A tryptophan on one of the target's helices lies against both helices of the starting binder, beside a stretch rich in lysines. The target is a SecDF P1 head subdomain domain-containing protein from Limisphaerales, possibly just one domain of it, and the binder is a 63-residue minibinder. All structures and binding effects here are computed and would need experiments to confirm them.

Target: MMKICPRRFNIILILGLMAAGLWTGCQTSSPETRAKSGKRGKEASTLRFHYVINNDGTPRCLPITVYRNHPMTFYIDRSPFLWEANITKAEVVTNLGTYALRVEFDRSGAIALESVTTAQRSRHIAIYSDFGESRWLAAPLITQPVTNGVFEFTPDATLEETQRIARGLNNLARKKGTWFDRRKPMP

Starting binder: NEELARLEEIFNYLLFKYLYLELRFEEKAEKNGGKISPEDEAILQSIYEAMERVYERIERLAQ

The two are predicted to dock like this:
Amino acid sequence: MMKICPRRFNIILILGLMAAGLWTGCQTSSPETRAKSGKRGKEASTLRFHYVINNDGTPRCLPITVYRNHPMTFYIDRSPFLWEANITKAEVVTNLGTYALRVEFDRSGAIALESVTTAQRSRHIAIYSDFGESRWLAAPLITQPVTNGVFEFTPDATLEETQRIARGLNNLARKKGTWFDRRKPMP
Amino acid sequence: NEELARLEEIFNYLLFKYLYLELRFEEKAEKNGGKISPEDEAILQSIYEAMERVYERIERLAQ
């Protein structure tokens, strides 16, 4: 029995309209460039934020290692307090030979972020991603509360990996935005 | 209200699991030049069915 989400067909229709737009006077990109662009639209990434806690010996507490060049051990709560469902936008920010991953949260995520960064002032949090490969990206020290719903950090990742993570988060945010449109009945 | 909030959290969890897996399965299928496998489709369908059941309960409670 086919229970294929109509979301696949909606995506195909959108791509079809863009292809028709390309025929009205725009030069088409090369096949290799187009293929790469199509595959990037299907990239997915997670981003999970965990409390750093004291080792209490319970199953909730996990040891992790962060920073491949200078490994540090932390203990974390295995239940994340924020995750990709609350992210509305991700981007790479560059500054004088450095880069960071910048993520924007929805309202509930922004409230949670402020609450956690207030409570965890002078403590670490830990950040995890699956972007085709799983990695603990950072364990930043929280120096002051974050009140604007925007979190920025330098990941233990290359620039290309960071861009891949950002694209994957944005693809999920885009697909979330269209879910209820695909469910609504036609008049 | 407490039950409704809990159901909305469950729905959001299922939705993001579905969207993440849909993208990963599409990427896998595209690398192999084919369609999403029947096994992967069954996983997506199972999650979709769970989402529909949760959503119907949300609608009933939001009367």
């Amino acid at each position: 029995m086919m229970k294929i989400c109509p979301r696949r067909f909606n995506i195909i229709l959108i791509l079809g309209l863009m292809a028709a737009g390309l025929w009205t006077g725009c030069q088409t990109s090369s096949p290799e460039t187009r293929a790469k662009s199509g595959k990037r639209g299907k990239e997915a990434s997670t981003l999970r934020f965990h409390y750093v806690i004291n080792n209490d010996g319970t199953p909730r507490c996990l040891p992790i290692t962060v920073y491949r060049n200078h490994p540090m051990t932390f203990y974390i709560d295995r239940s994340p307090f924020l995750w990709e469902a609350n992210i509305t936008k991700a981007e790479v920010v560059t500054n004088l030979g450095t880069y960071a991953l910048r993520v924007e949260f929805d309202r509930s995520g922004a409230i949670a972020l402020e609450s956690v960064t207030t409570a965890q002032r002078s403590r670490h949090i830990a950040i995890y991603s699956d972007f085709g490969e799983s990695r603990w990206l950072a364990a930043p020290l929280i120096t002051q509360p974050v009140t604007n719903g925007v979190f920025e950090f330098t990941p233990d990742a290359t620039l290309e990996e960071t861009q891949r993570i950002a694209r994957g988060l944005n693809n999920l945010a885009r697909k979330k935005g269209t879910w209820f449109d695909r469910r609504k009945p036609m008049p | 209200n407490e039950e409704l909030a809990r159901l909305e959290e469950i729905f959001n969890y299922l939705l993001f699991k579905y969207l993440y897996l849909e993208l990963r399965f599409e990427e896998k299928a595209e690398k192999n030049g084919g369609k999403i496998s029947p096994e992967d489709e069954a996983i997506l369908q199972s999650i979709y069915e769970a989402m529909e059941r949760v959503y119907e309960r949300i609608e009933r409670l939001a009367q």

Every substitution is in the binder, and each step is made from, and compared with, the best design so far.

## Step 1

Q: Tyr20, on the first helix, rests on the target's Ala44, Ser45 and Thr46 loop. Is Tyr20 to Phe predicted to improve or spoil binding?

A: It is predicted to improve it greatly, and Phe20 is carried forward. The pose shifts, and the ring keeps the loop while also reaching target Leu172. Without its hydroxyl, it probably sits more comfortably against that nonpolar side chain.

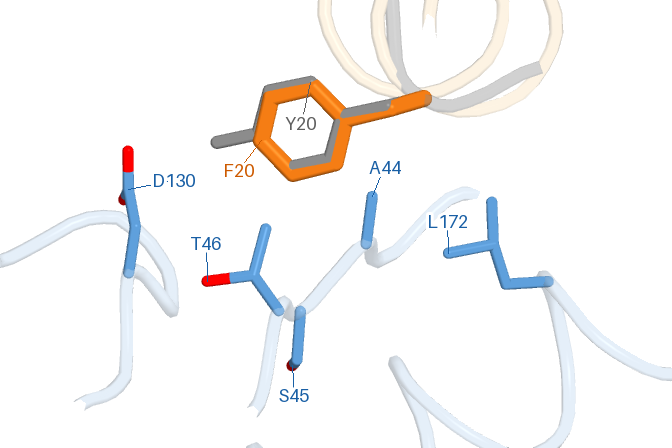
Tyr20 to Phe, old side chain gray and new orange, with target Ala44, Ser45, Thr46, Asp130 and Leu172 in blue. Each close-up shows one of several predicted models, with close polar atoms joined by dashes; the text follows the consensus of the predictions, so the two can differ.

## Step 2

Q: Phe20 touches that target loop and Leu172, while terminal Gln63 has no steady contact. What do Phe20 to Met and Gln63 to Tyr do to predicted affinity?

A: They lower it sharply. Met20 holds the loop but loses Leu172, and Tyr63 stays free. Losing the rigid ring is the likelier cause, though the substitutions are not separated.

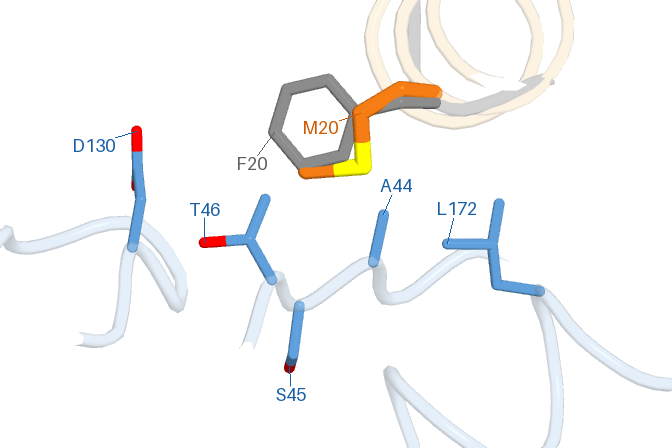
Phe20 to Met, with target Ala44, Ser45, Thr46, Asp130 and Leu172.

## Step 3

Q: Leu23, on the first helix, nestles among target Lys42, Ala44, Asn171, Leu172 and Lys175. In what direction, if any, would Leu23 to Tyr move predicted binding?

A: Steeply downward. Tyr23 hydrogen-bonds to target Arg164 but leaves Asn171, Leu172 and Lys175, and binder Glu22 loses its salt bridge to Lys175. The ring seems too bulky for leucine's niche.

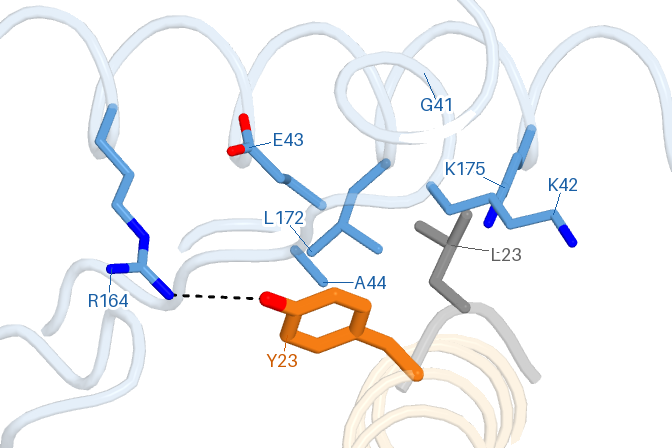
Leu23 to Tyr, with target Lys42, Glu43, Ala44, Arg164, Leu172 and Lys175.

## Step 4

Q: On the first helix, Leu7 has no steady contact and Glu26 leans on target Lys42. Does predicted binding survive Leu7 to Gln and Glu26 to Phe intact?

A: No, it weakens. Phe26 still meets Lys42 in a shifted pose, and Gln7 stays free. Removing an acid near lysines may hurt, as may disturbing the binder's own packing at position 7.

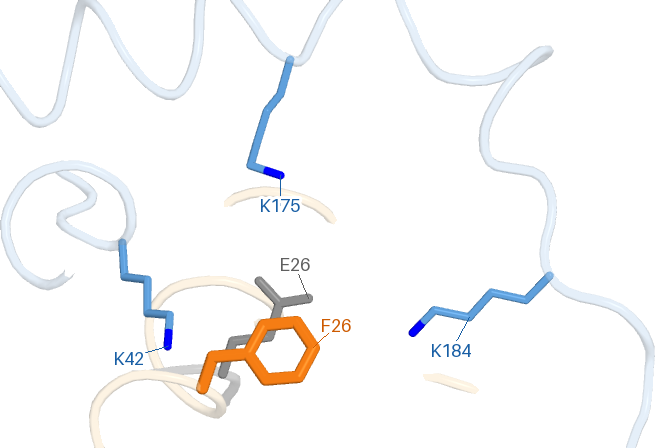
Glu26 to Phe, with target Lys42, Lys175 and Lys184.

## Step 5

Q: Binder Leu15, on the first helix, lies against target Trp179. Is Leu15 to Arg expected to make the binder stick better?

A: No, predicted binding stays roughly where it was. Arg15 keeps Trp179 and adds packing and a backbone hydrogen bond with target Lys176, while other contacts slip. Its long carbon stem probably stands in for leucine.

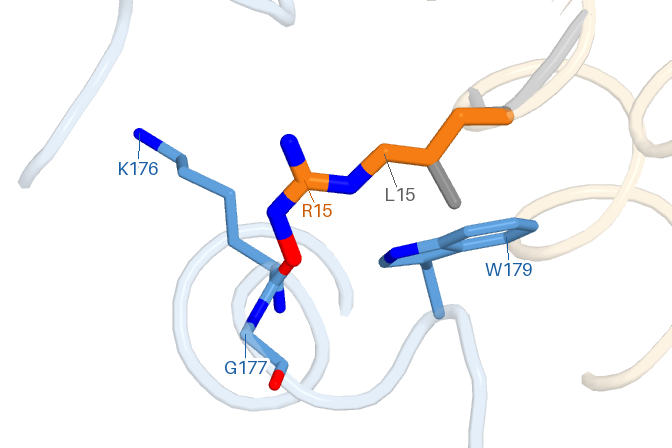
Leu15 to Arg, with target Lys176, Gly177 and Trp179.

## Step 6

Q: Leu23 fills its niche by target Asn171 and Leu172, while Glu41 on the second helix has no steady contact. Do Leu23 to Val and Glu41 to Asp tend to improve or spoil modelled binding?

A: They tend to spoil it. Val23 loses Asn171 and Leu172, and binder Glu22's salt bridge breaks. Valine is probably too short, although Asp41, still out of contact, could contribute.

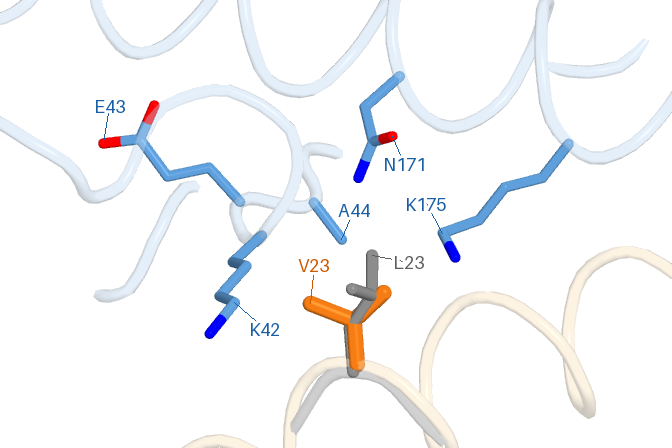
Leu23 to Val, with target Lys42, Glu43, Ala44, Asn171 and Lys175.

## Step 7

Q: Glu8, on the first helix, has no steady contact, and Phe20 spans the target's loop and Leu172. What do Glu8 to Gln and Phe20 to Tyr do to computed affinity?

A: They lower it. Tyr20 hydrogen-bonds to target Asp130 but gives up Leu172. Gln8 comes along, yet the result agrees with step 1: the hydroxyl appears to cost more than it earns.

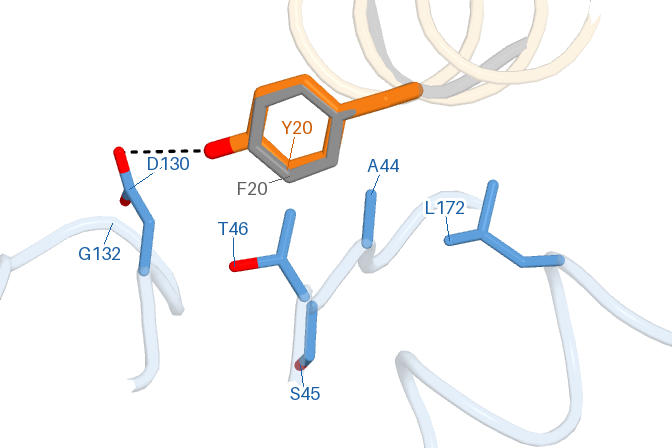
Phe20 to Tyr, with target Ala44, Ser45, Thr46, Asp130, Gly132 and Leu172.

## Step 8

Q: Leu23 sits against target Leu172, between Lys42 and Lys175. Which way, if any, would Leu23 to Lys move predicted binding?

A: Far downward, and no reliable binding arrangement emerges. Burying a positive charge between lysines is a plausible reason.

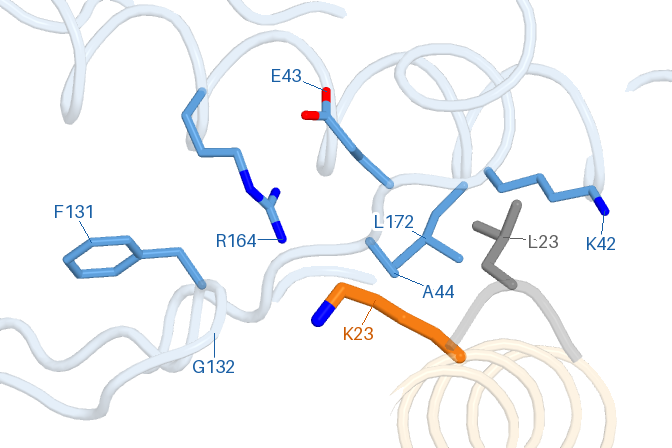
Leu23 to Lys, with target Lys42, Glu43, Ala44, Arg164 and Leu172.

## Step 9

Q: In the best design so far, Tyr18 on the first helix has no steady contact, and Tyr55 on the second grazes target Ile4. Does modelled binding survive Tyr18 to Val and Tyr55 to Phe intact?

A: Yes, essentially intact. Val18 stays free and Phe55 settles against the target's Leu15, suggesting that neither tyrosine is essential.

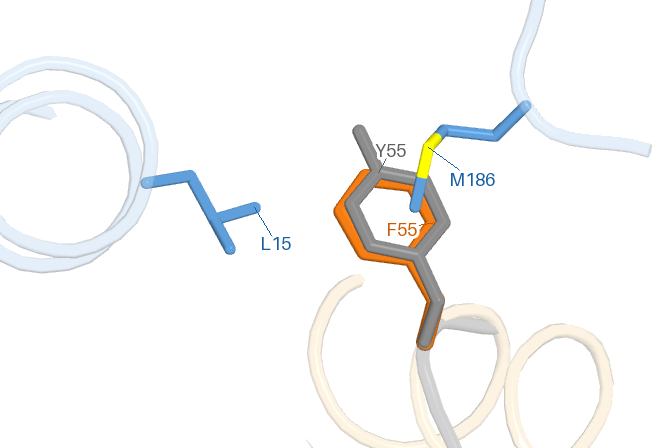
Tyr55 to Phe, with target Leu15 and Met186.

## Step 10

Q: Binder Leu15 touches target Trp179. Arg24, on the same helix, hydrogen-bonds to the backbone of target Ala44 and forms a salt bridge with Asp130. Are Leu15 to Val and Arg24 to Glu predicted to make the binder stick better?

A: No, predicted binding is much worse, with no trustworthy pose. Glu24 would probably repel Asp130, and Val15 may fall short of Trp179; neither is tested alone.

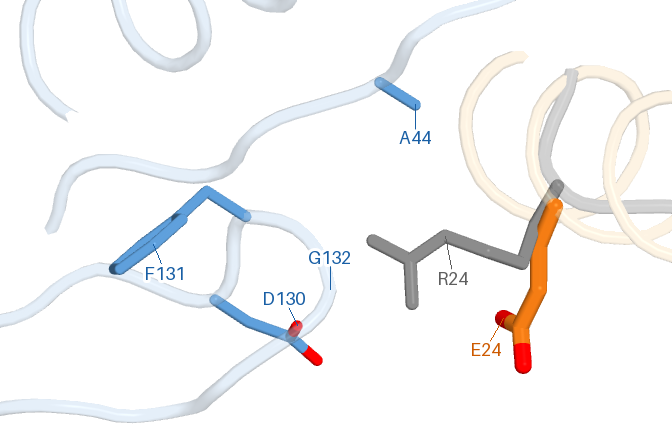
Arg24 to Glu, overlaid on the earlier pose, with target Ala44, Asp130, Phe131 and Gly132.

## Step 11

Q: Ala62, ending the second helix, makes no lasting target contact. Is Ala62 to Met expected to improve or spoil binding?

A: It seems to do neither in the prediction. The pose shifts, but Met62 finds no partner either.

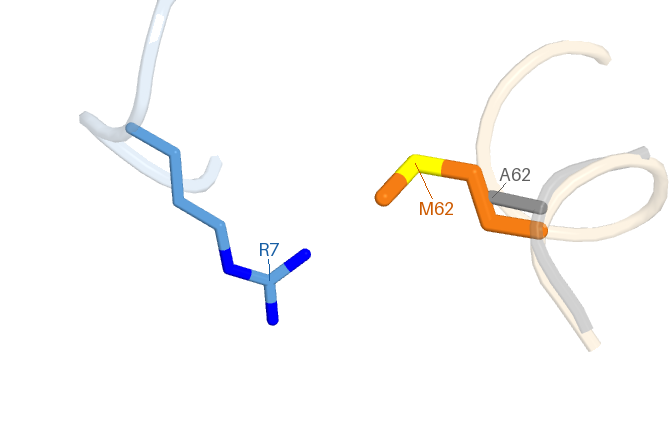
Ala62 to Met, with target Arg7.

## Step 12

Q: Tyr13, on the first helix, brushes target Trp83, and Leu23 occupies its niche by target Leu172. What do Tyr13 to Ala and Leu23 to Tyr do to predicted affinity?

A: They lower it greatly. Ala13 touches Trp83, while Tyr23 again trades Asn171, Leu172 and Lys175 for Glu43 and a hydrogen bond to Arg164. Step 3 suggests Tyr23 is enough to explain the loss.

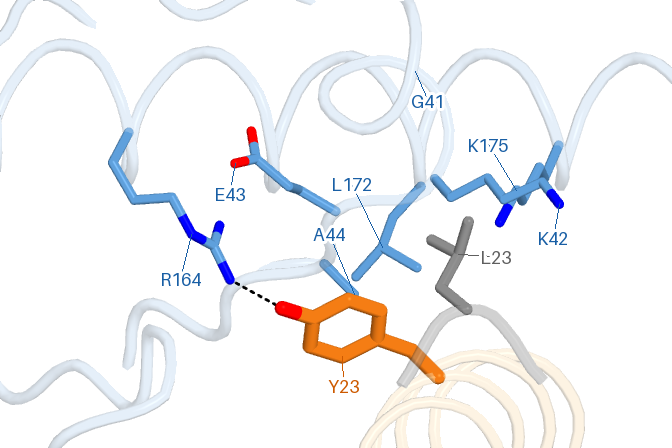
Leu23 to Tyr, with target Lys42, Glu43, Ala44, Arg164, Leu172 and Lys175.

## Step 13

Q: On the first helix, Glu9 has no steady contact and Glu30 forms a salt bridge with target Lys42. In what direction would Glu9 to Lys and Glu30 to Ala move computed binding?

A: It stays about level. Lys9 remains free, and Ala30 still touches Lys42. The lost salt bridge probably contributes little at this edge of the interface.

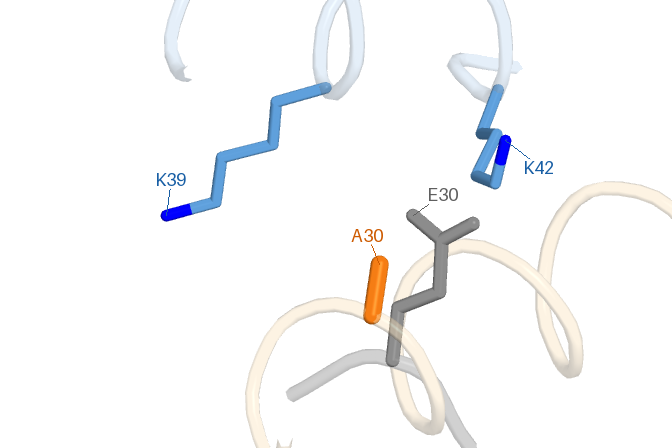
Glu30 to Ala, with target Lys39 and Lys42.

## Step 14

Q: Tyr55 only skims target Ile4. Does predicted binding survive Tyr55 to Trp intact?

A: Yes, it is about the same. Trp55 finds no steady contact, so its larger ring apparently adds nothing.

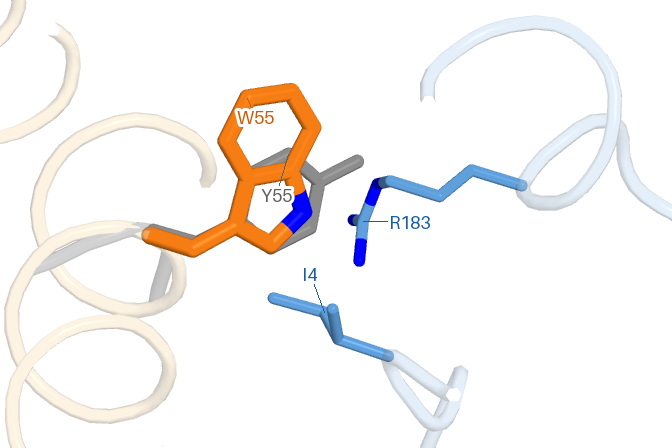
Tyr55 to Trp, with target Ile4 and Arg183.

## Step 15

Q: Ile36, in the loop between the binder's helices, has no steady target contact. Does Ile36 to Leu make the binder stick better in the model?

A: No, modelled binding hardly changes. Leu36 also stays clear of the target.

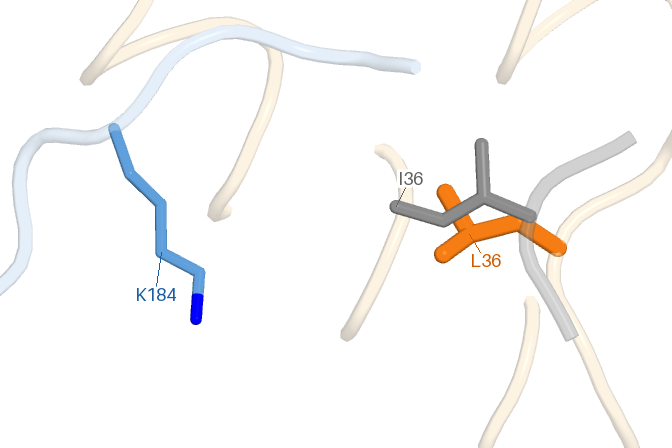
Ile36 to Leu, with target Lys184.

## Step 16

Q: Glu26 leans on target Lys42, and Glu52 on the second helix grazes target Arg183. Do Glu26 to Asn and Glu52 to Gln tend to improve or spoil predicted binding?

A: Seemingly neither. Asn26 keeps Lys42 and Gln52 meets target Met186. Both charges look dispensable, so lost charge alone is unlikely to explain step 4.

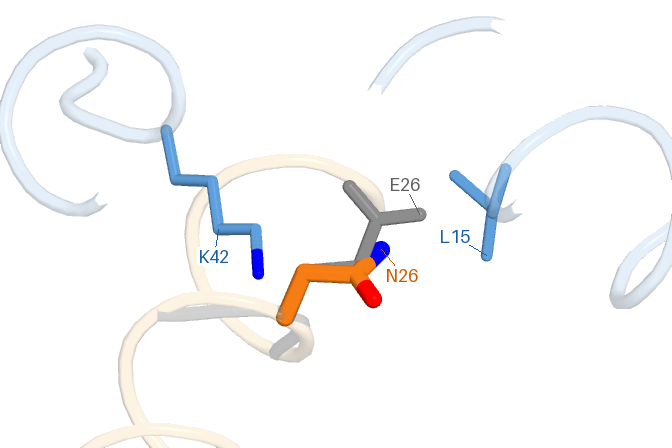
Glu26 to Asn, with target Leu15 and Lys42.

## Step 17

Q: Phe16, on the first helix, contacts target Trp83, Glu84, Ala85, Leu172 and Lys176, while Glu52 skims target Arg183. What do Phe16 to Met and Glu52 to Arg do to predicted affinity?

A: They raise it, and both are kept. Met16 touches the same residues, Arg52 has no steady contact, and binder Glu30 loses its salt bridge. Flexible methionine may fit better, but the contacts do not explain the gain, and neither substitution can be credited alone.

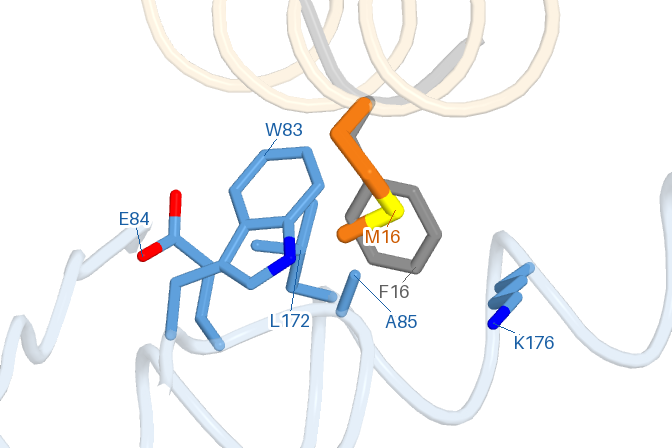
Phe16 to Met, with target Trp83, Glu84, Ala85, Leu172 and Lys176.

## What the target wants

The best design overall carries Tyr20 to Phe, Phe16 to Met and Glu52 to Arg. It is predicted to bind far better than the start, with a confidently modelled interface.

Final binder: NEELARLEEIFNYLLMKYLFLELRFEEKAEKNGGKISPEDEAILQSIYEAMRRVYERIERLAQ

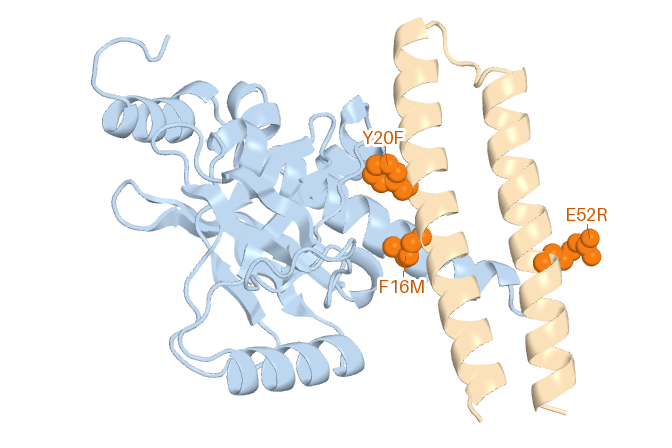
The final complex, target pale blue and binder pale orange, with side chains that differ from the start as orange spheres.

The predictions favor a nonpolar face on the binder's first helix. Position 23 prefers leucine, against target Asn171 and Leu172. Position 20 prefers phenylalanine on the Ala44 to Thr46 loop, though its Leu172 contact does not persist in the final model. Position 16 accepts methionine beside target Trp83, and leucine or arginine at position 15 covers target Trp179, which binder Tyr18, Tyr48 and Met51 also touch in the final model.

Around that face, the predictions favor keeping binder Arg24 paired with target Asp130, and the best design retains Glu22 against target Lys175. Binder positions 30, 36, 55 and 62 appear tolerant. The changes to avoid are bulky, short or positive side chains at 23, tyrosine and probably methionine at 20, and probably an acid at 24. A new hydrogen bond is not predicted to repay lost nonpolar packing at 20 or 23.